The surface this nanobody covers on bacterial cytochrome c-552 is a largely nonpolar patch, where two loops meet a stretch of strand and the edge of a helix.

The target's sequence is: MRRLLPFIFLAGLFALGQSPGAKLYSANCQSCHQATGQGIPGAFPPLTHLDKVVQAKGGREYLIRVVLYGLQGPLTVEGKTYNGVMPPFRQLKDEEVANLLNHVLATFAKSKAKPITAQEVKAQRAKPLSPQEVLKSRPPVK

The starting nanobody is: DVQLQESGGGLVQAGGSLRLSCAASGSVSGILMWGWWRQAPGKEREFVARILSDGNIALADSVKGRFTISIDSAENTLALQMNRLKPEDTAVYYCFAIRGRLYWGQGTQVTVSS

Structure prediction before any mutation:
């Protein structure tokens, strides 16, 4: 005679641990830049080529400024012009901005640049810029 | 702060039209971007359309040629004219605005029956 064993379904959360950067991206950025950072053609630029930006002289500082102070005006990304506005996120803490950027760079841009540090973010927070001034600080990349 | 309120949602047959409105209250000077997202049940929020303060417009490919976005500056309202609606357009439609930060409305339901 077979005994009936009770099946205990453990509804375990097999969360692949969401990094703090991944959570920040989902909450703040994904509505515009989409789940894989692909953007929306003509509306919101892709994040997938930011390795070229972060490697350029002044590129780390520029990316930090974009998150802190936003971005306004025309930019060309891979031959397409985006004439838009990105909102500022200066309410994020220095560590949060660093975690967010490092997630974007590692995951979507496949960058091997050294991680952005909270200290670098703090340095840029001390120098407020308008979104138009942030755009003017963009390094020369395609 | 900006407060956004959507209206004009409802039930419509496929091939029909709806016009959504988004009224802005509070301080509306300096809105740099105004637009629409939508969210179908169980799906991520999807971009629909936006207009910039300089009049530059972008639409999602899925709605291009069917939807039109405009601002009535006299009434501080954003409109989305939706023509040739499909069941796939069924979603909650959210107004959003960017002025110093990102603001969302509460959403309005659009249901397109076949």
């Amino acid at each position: 005679m077979r005994r009936l064993l009770p099946f205990i379904f453990l509804a375990g959360l097999f969360a692949l641990g969401q990094s703090p950067g991944a959570k920040l991206y989902s909450a703040n950025c994904q509505s515009c830049h989409q789940a894989t950072g692909q953007g929306i053609p003509g509306a919101f630029p892709p994040l997938t080529h930011l390795d070229k930006v972060v490697q350029a002289k002044g590129g780390r500082e520029y990316l930090i400024r974009v998150v802190l102070y936003g971005l306004q005006g025309p930019l060309t990304v891979e031959g397409k012009t985006y004439n838009g506005v990105m909102p500022p996120f200066r309410q994020l803490k220095d560590e949060e901005v660093a975690n967010l950027l490092n997630h974007v760079l590692a995951t979507f841009a496949k960058s091997k640049a050294k991680p952005i540090t909270a200290q670098e973010v703090k340095a840029q927070r001390a120098k407020p810029l308008s979104p138009q001034e942030v755009l003017k600080s963009r390094p020369p990349v395609k | 702060d900006v407060q956004l309120q959507e209206s004009g949602g409802g039930l419509v047959q496929a091939g029909g039209s709806l016009r959504l409105s988004c009224a802005a209250s509070g301080s509306v000077s300096g809105i740099l971007m105004w637009g629409w997202w939508r969210q179908a049940p169980g799906k991520e929020r999807e971009f629909v359309a936006r207009i910039l303060s300089d009049g530059n417009i972008a639409l999602a490919d899925s709605v291009k040629g069917r939807f039109t976005i405009s601002i009535d500056s006299a009434e501080n309202t954003l409109a989305l004219q939706m023509n040739r609606l499909k069941p796939e357009d069924t979603a909650v439609y959210y107004c959003f605005a960017i002025r110093g930060r990102l603001y969302w409305g509460q959403g309005t339901q659009v249901t397109v029956s076949s």

Residues are numbered sequentially along each chain, without an antibody numbering scheme. Every structure and outcome here is a computer prediction, and none has been measured at the bench.

At the start, the binder's CDR1 sets Leu32 and Met33 against target Val85, with Met33 also reaching Phe44. Ala58 in CDR2 meets target Ala43, and Ile98 in CDR3 meets target Pro87. Framework residues Trp37, Phe47 and Trp104 together cover the target's Ser31, Cys32, Ile40, Ala43 and Phe44.

What happens when N56D+G100D adds two negative charges to the binder? The modelled interface improves, and this becomes the running best. Before and after, position 56 only grazes target Asn83 and position 100 only grazes Pro88. The visible gain is at binder Leu52, which settles against target Asn83 and Val85, so the benefit may be indirect.

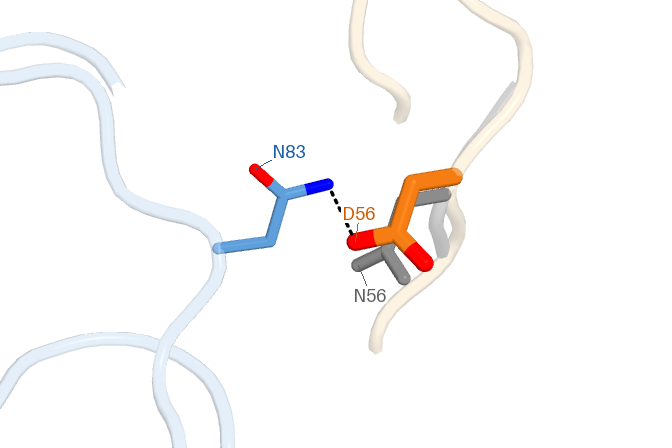
N56D beside target Asn83, with the old side chain gray, the new one orange and the target blue. The close-ups each come from a single predicted structure, whose polar contacts are dashed; the description keeps to bonds found in a majority of the models.

How does the design respond to W34M+L102K? It outperforms the running best in silico by a wide margin, and both mutations are carried forward. Leu102 hardly reached target Pro87, whereas Lys102 lies against it and hydrogen-bonds to the backbone of Asn28. Lysine plausibly suits this spot because its carbon chain can cover proline while its amine donates a bond. Position 34 has no stable target contact either way, though it could contribute from within the nanobody.

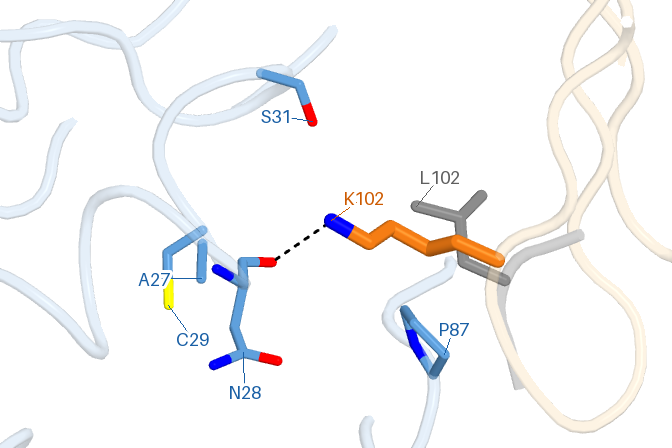
L102K near target Asn28, Ser31 and Pro87.

What does R50A+L52F+D56Y do in CDR2? The modelled interface deteriorates sharply. Ala50 loses the arginine's light touch on target Gly42, Ala43 and Phe44. Position 52 leaves Asn83 to lie on Phe44, Val85 and Pro87, and position 56 trades the hydrogen bond it had by now formed with Asn83 for contact with Pro87 and Pro88. The nanobody sits differently, so these aromatic contacts belong to another arrangement altogether.

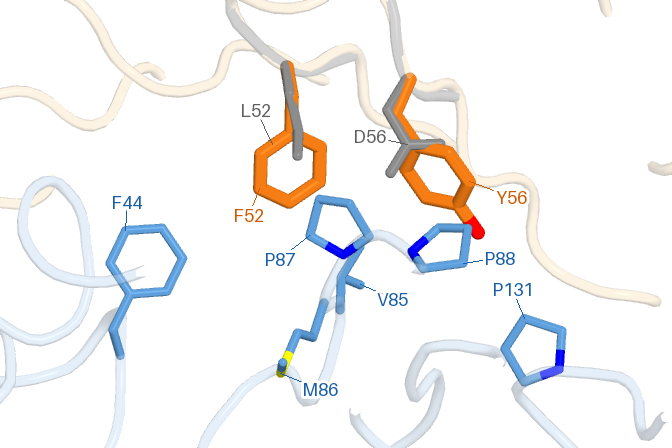
L52F+D56Y near target Phe44, Val85, Pro87 and Pro88, with the old binder overlaid on the new pose.

And D100K+R101F in CDR3? This variant is less likely to bind, by the model. Lys100 skims target Pro88 as the aspartate did, and position 101 shifts its faint contact from Pro87 to Gln91. Binder Lys102 even gains contact with target Asn28, so the contacts do not explain the decline.

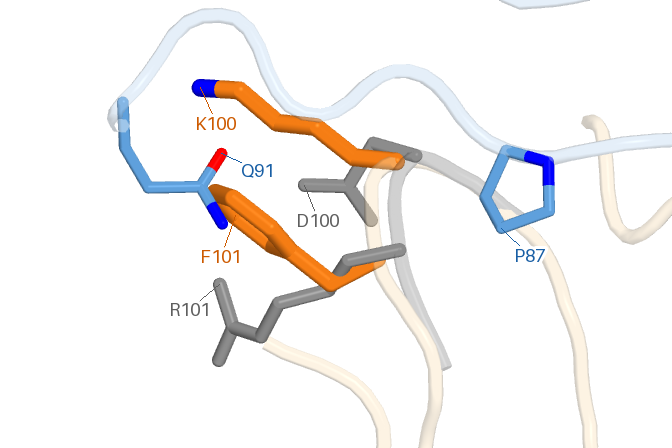
D100K+R101F with target Pro87 and Gln91.

Where does L32I+D100E+K102E lead? It underperforms heavily in silico. Ile32 keeps target Val85 but loses Gln72, while Glu100 stays peripheral. Glu102 bonds to target Ser31, giving up the Asn28 bond and the Pro87 contact, and binder Met33 and Ile98 both come off Val85. Glutamate cannot donate to a backbone carbonyl as lysine can, which may be part of the cost.

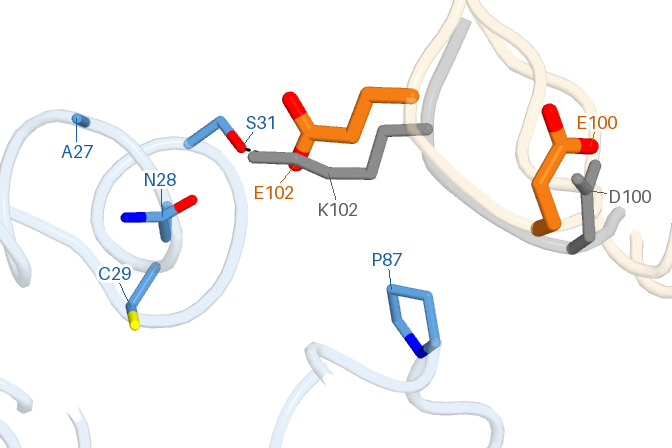
D100E+K102E near target Asn28, Ser31 and Pro87.

What comes of two asparagines, L52N+K102N? The modelled interface deteriorates. Asn52 only brushes target Asn83 and Val85, where leucine sat snugly, and Asn102 only brushes Asn28 and Pro87. Binder Leu32 also loses target Gln72, and Met33 loses Val85. These short polar side chains probably offer too little nonpolar surface.

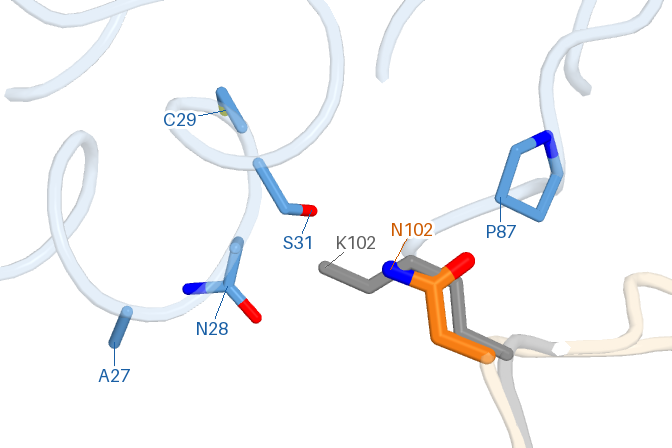
K102N near target Asn28 and Pro87.

How does A58V+D100N+K102F compare? It performs about equally in silico, and the running best stays. Val58 adds target Gly42 to its Ala43 contact, and binder Arg50 replaces Phe47 against Ala43. Asn100 remains marginal. Phe102 gives up the Asn28 bond but covers target Pro87 and Phe89, so gains and losses may cancel in this step.

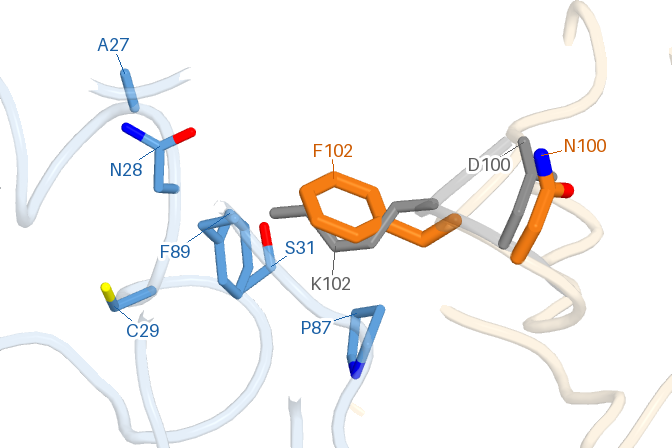
D100N+K102F near target Asn28, Pro87 and Phe89.

What follows from R50Q+D54N+F96I? By the model, binding becomes much less likely. Asn54 loses the hydrogen bond that aspartate made to target Asn83, Gln50 no longer grazes Gly42, and Ile96 loses a faint contact with Cys32. Binder Met33 also parts from target Phe44 and Val85, and Leu52 from Asn83. Residues with modest contacts may be holding their neighbours in place.

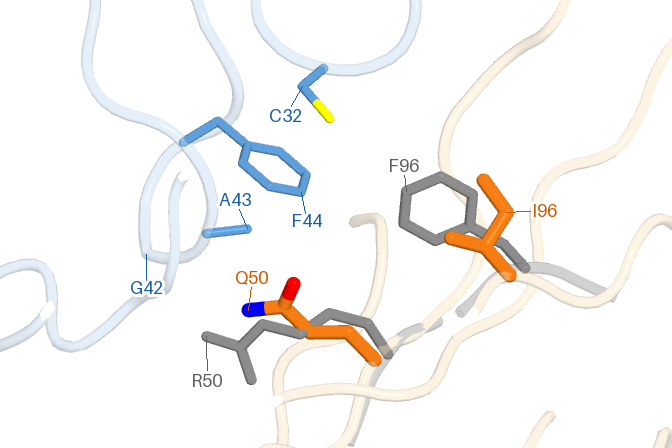
R50Q+F96I with target Cys32, Gly42, Ala43 and Phe44.

What if one nonpolar pair replaces another, as in L52W+I98M? The variant underperforms greatly in silico. Leu52 had rested on target Asn83 and Val85, and Ile98 on Val85 and Pro87, but now the nanobody cannot be placed reliably. Tryptophan may be too bulky here, though there are no trustworthy new contacts to confirm it.

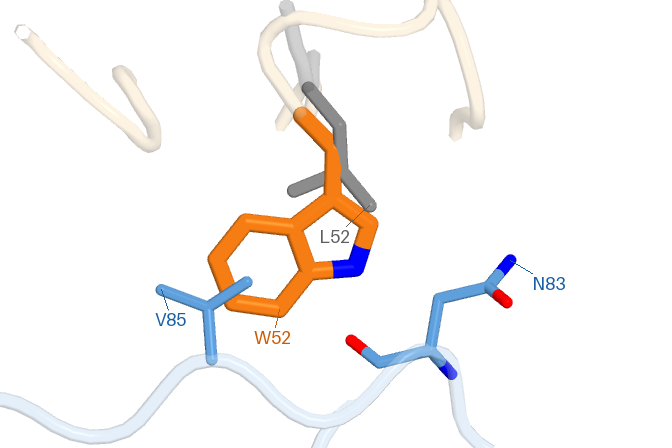
L52W beside target Asn83 and Val85.

How does D54N+A58L fare? It is far less likely to bind, by the model. The mutations replace an aspartate bonded to target Asn83 and an alanine seated on Ala43, and no dependable arrangement emerges. A lost bond, crowding at the loop, or both could be responsible.

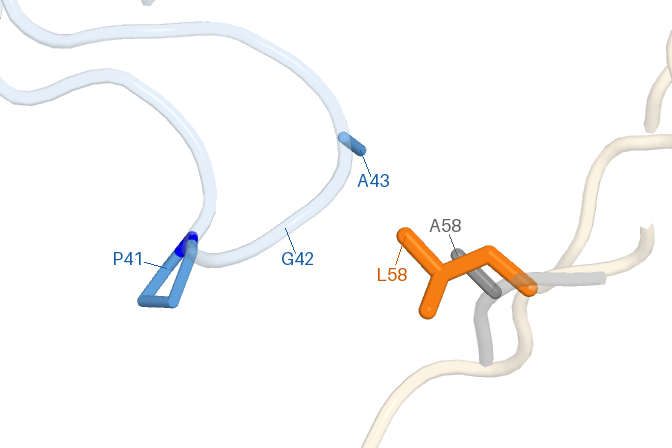
A58L beside target Pro41, Gly42 and Ala43.

What is the effect of D100Y+K102L? The modelled interface deteriorates. Tyr100, for all its size, only skims target Pro88, as aspartate did. Leu102 retains Pro87 but cannot hydrogen-bond to Asn28 through its side chain, which suggests that lysine's amine is useful.

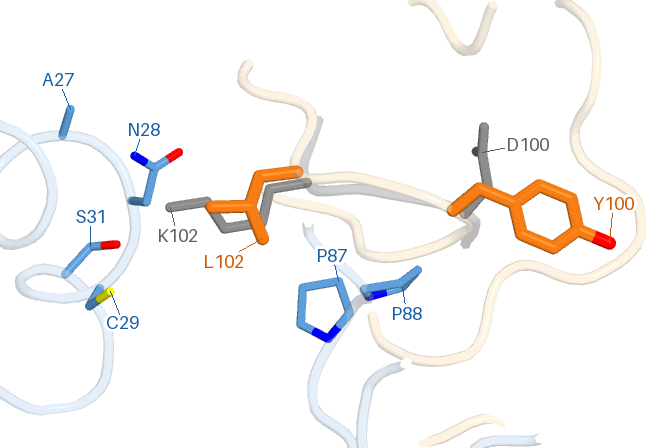
D100Y+K102L near target Asn28, Pro87 and Pro88.

What about D56E+A58V+R99S? This design outperforms the running best in silico and takes its place. Val58 again covers target Gly42 as well as Ala43, and binder Arg50 again takes over from Phe47 at Ala43. Glu56 loses the bond to target Asn83 and only grazes that residue and Gly42, while position 99 has no stable contact before or after. A closer fit to the loop is a reasonable explanation, but the step does not isolate valine.

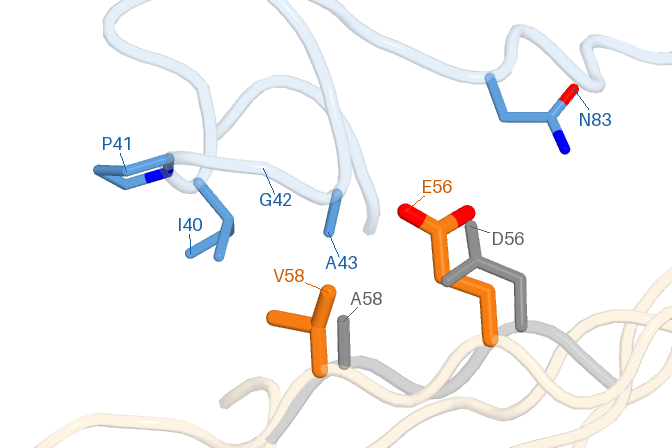
D56E+A58V with target Gly42, Ala43 and Asn83.

How does the interface take L32E+R50M+E56G? It deteriorates severely in the model, leaving the binder's placement uncertain. Leu32 had covered target Gln72 and Val85, and Arg50 in the running best both rests on Ala43 and bonds to the backbone of Gly42. Methionine cannot replace that bond, and glutamate brings charge to a nonpolar contact. Either seems costlier than losing the light contacts of Glu56.

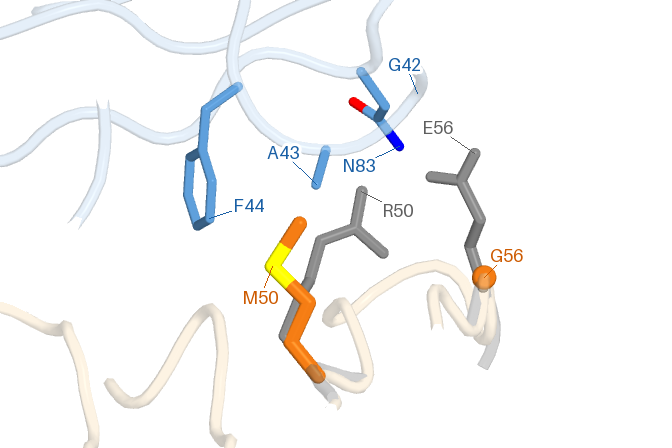
R50M+E56G overlaid on the earlier design's pose, near target Gly42, Ala43 and Asn83.

What does M33R+L52M bring? The model finds it much less likely to bind and settles on no reliable pose. Met33 had lain against target Phe44 and Val85, and Leu52 against Asn83. Burying arginine's charge beside two nonpolar residues is a likely penalty, although the change at 52 may share the blame.

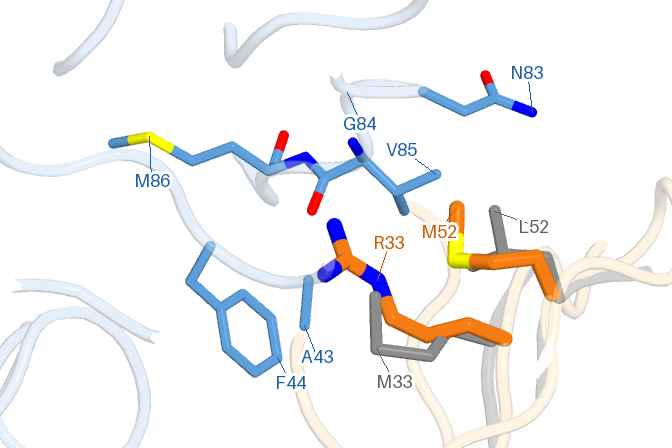
M33R+L52M overlaid on the earlier design's pose, near target Phe44, Asn83 and Val85.

Where does L32K+L52V+V58L leave the design? It underperforms by a large margin in silico. Lys32 keeps only a faint touch on target Gln72 and Val85, as does Val52 on Asn83. Leu58 still covers Gly42 and Ala43, but binder Arg50 loses its hold on both, perhaps displaced by the larger neighbour. New contacts from binder Phe47 to Ala43 and Glu56 to Asn83 do not compensate.

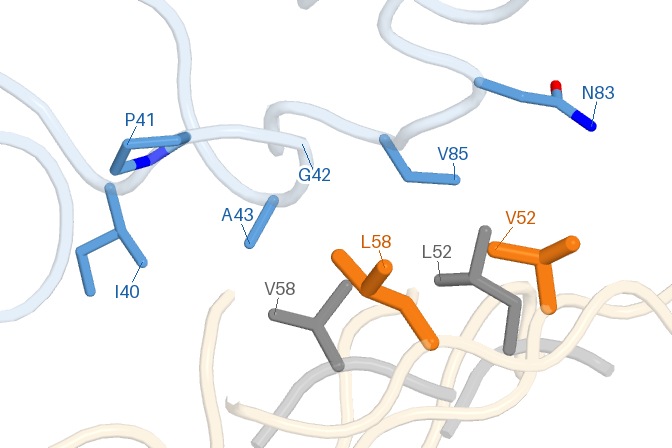
L52V+V58L with target Gly42, Ala43, Asn83 and Val85.

What happens with two aromatic rings, M33W+V58F? The modelled interface deteriorates greatly. Trp33 keeps target Phe44 and Val85 and adds a bond to the Val85 backbone, Phe58 adds Ile40, and binder Trp37 gains target Cys32. However, Leu32 loses target Gln72, and Arg50 again lets go of Gly42 and Ala43. The added bulk seems to disrupt more than it contributes.

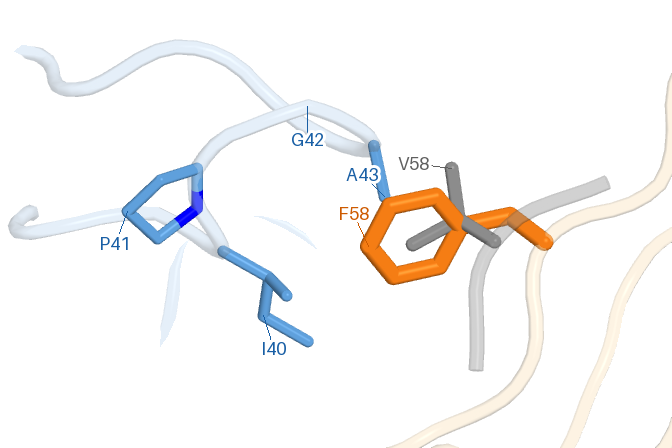
V58F beside target Ile40, Pro41, Gly42 and Ala43.

The best design overall carries W34M+N56E+A58V+R99S+G100D+L102K. It far outperforms the start in silico, and its interface is predicted with confidence.

Its sequence is: DVQLQESGGGLVQAGGSLRLSCAASGSVSGILMMGWWRQAPGKEREFVARILSDGEIVLADSVKGRFTISIDSAENTLALQMNRLKPEDTAVYYCFAISDRKYWGQGTQVTVSS

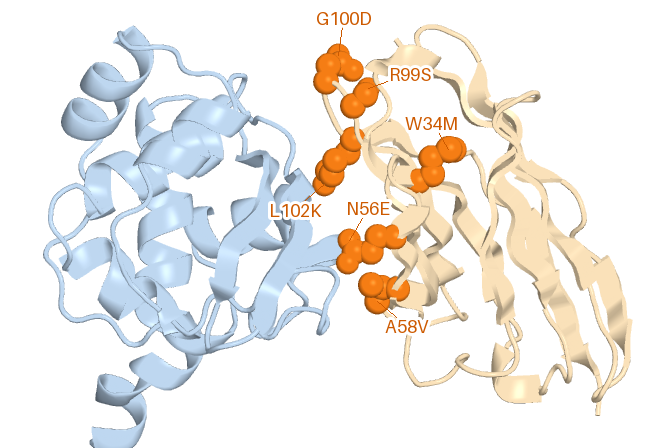
The whole final complex, with the target pale blue, the binder pale orange and side chains that differ from the start as orange spheres.

The predictions favor a nonpolar centre of moderately sized side chains: binder Leu32, Met33 and Ile98 around target Val85, and Leu52 against Asn83. Beside them, the framework aromatics Trp37, Phe47 and Trp104, which were never varied, cover target Ser31, Ile40 and Phe44. Position 58 does best with something small, such as valine, against target Gly42 and Ala43.

Around that centre, the predictions favor hydrogen bonds from binder Arg50 to the target's Gly42 backbone, Asp54 to Asn83, and Lys102 to the Asn28 backbone. Phenylalanine may be tolerated at 102, where it covers target Pro87 and Phe89 instead.

They disfavor designs with charge at binder positions 32 or 33, tryptophan at 33, leucine or phenylalanine at 58, an acidic or short polar residue at 102, or a replacement for Arg50, Leu52 or Asp54. Because these mutations came in groups, each preference is an inference. On this surface, an added contact seems to help little if it unseats the ones around it.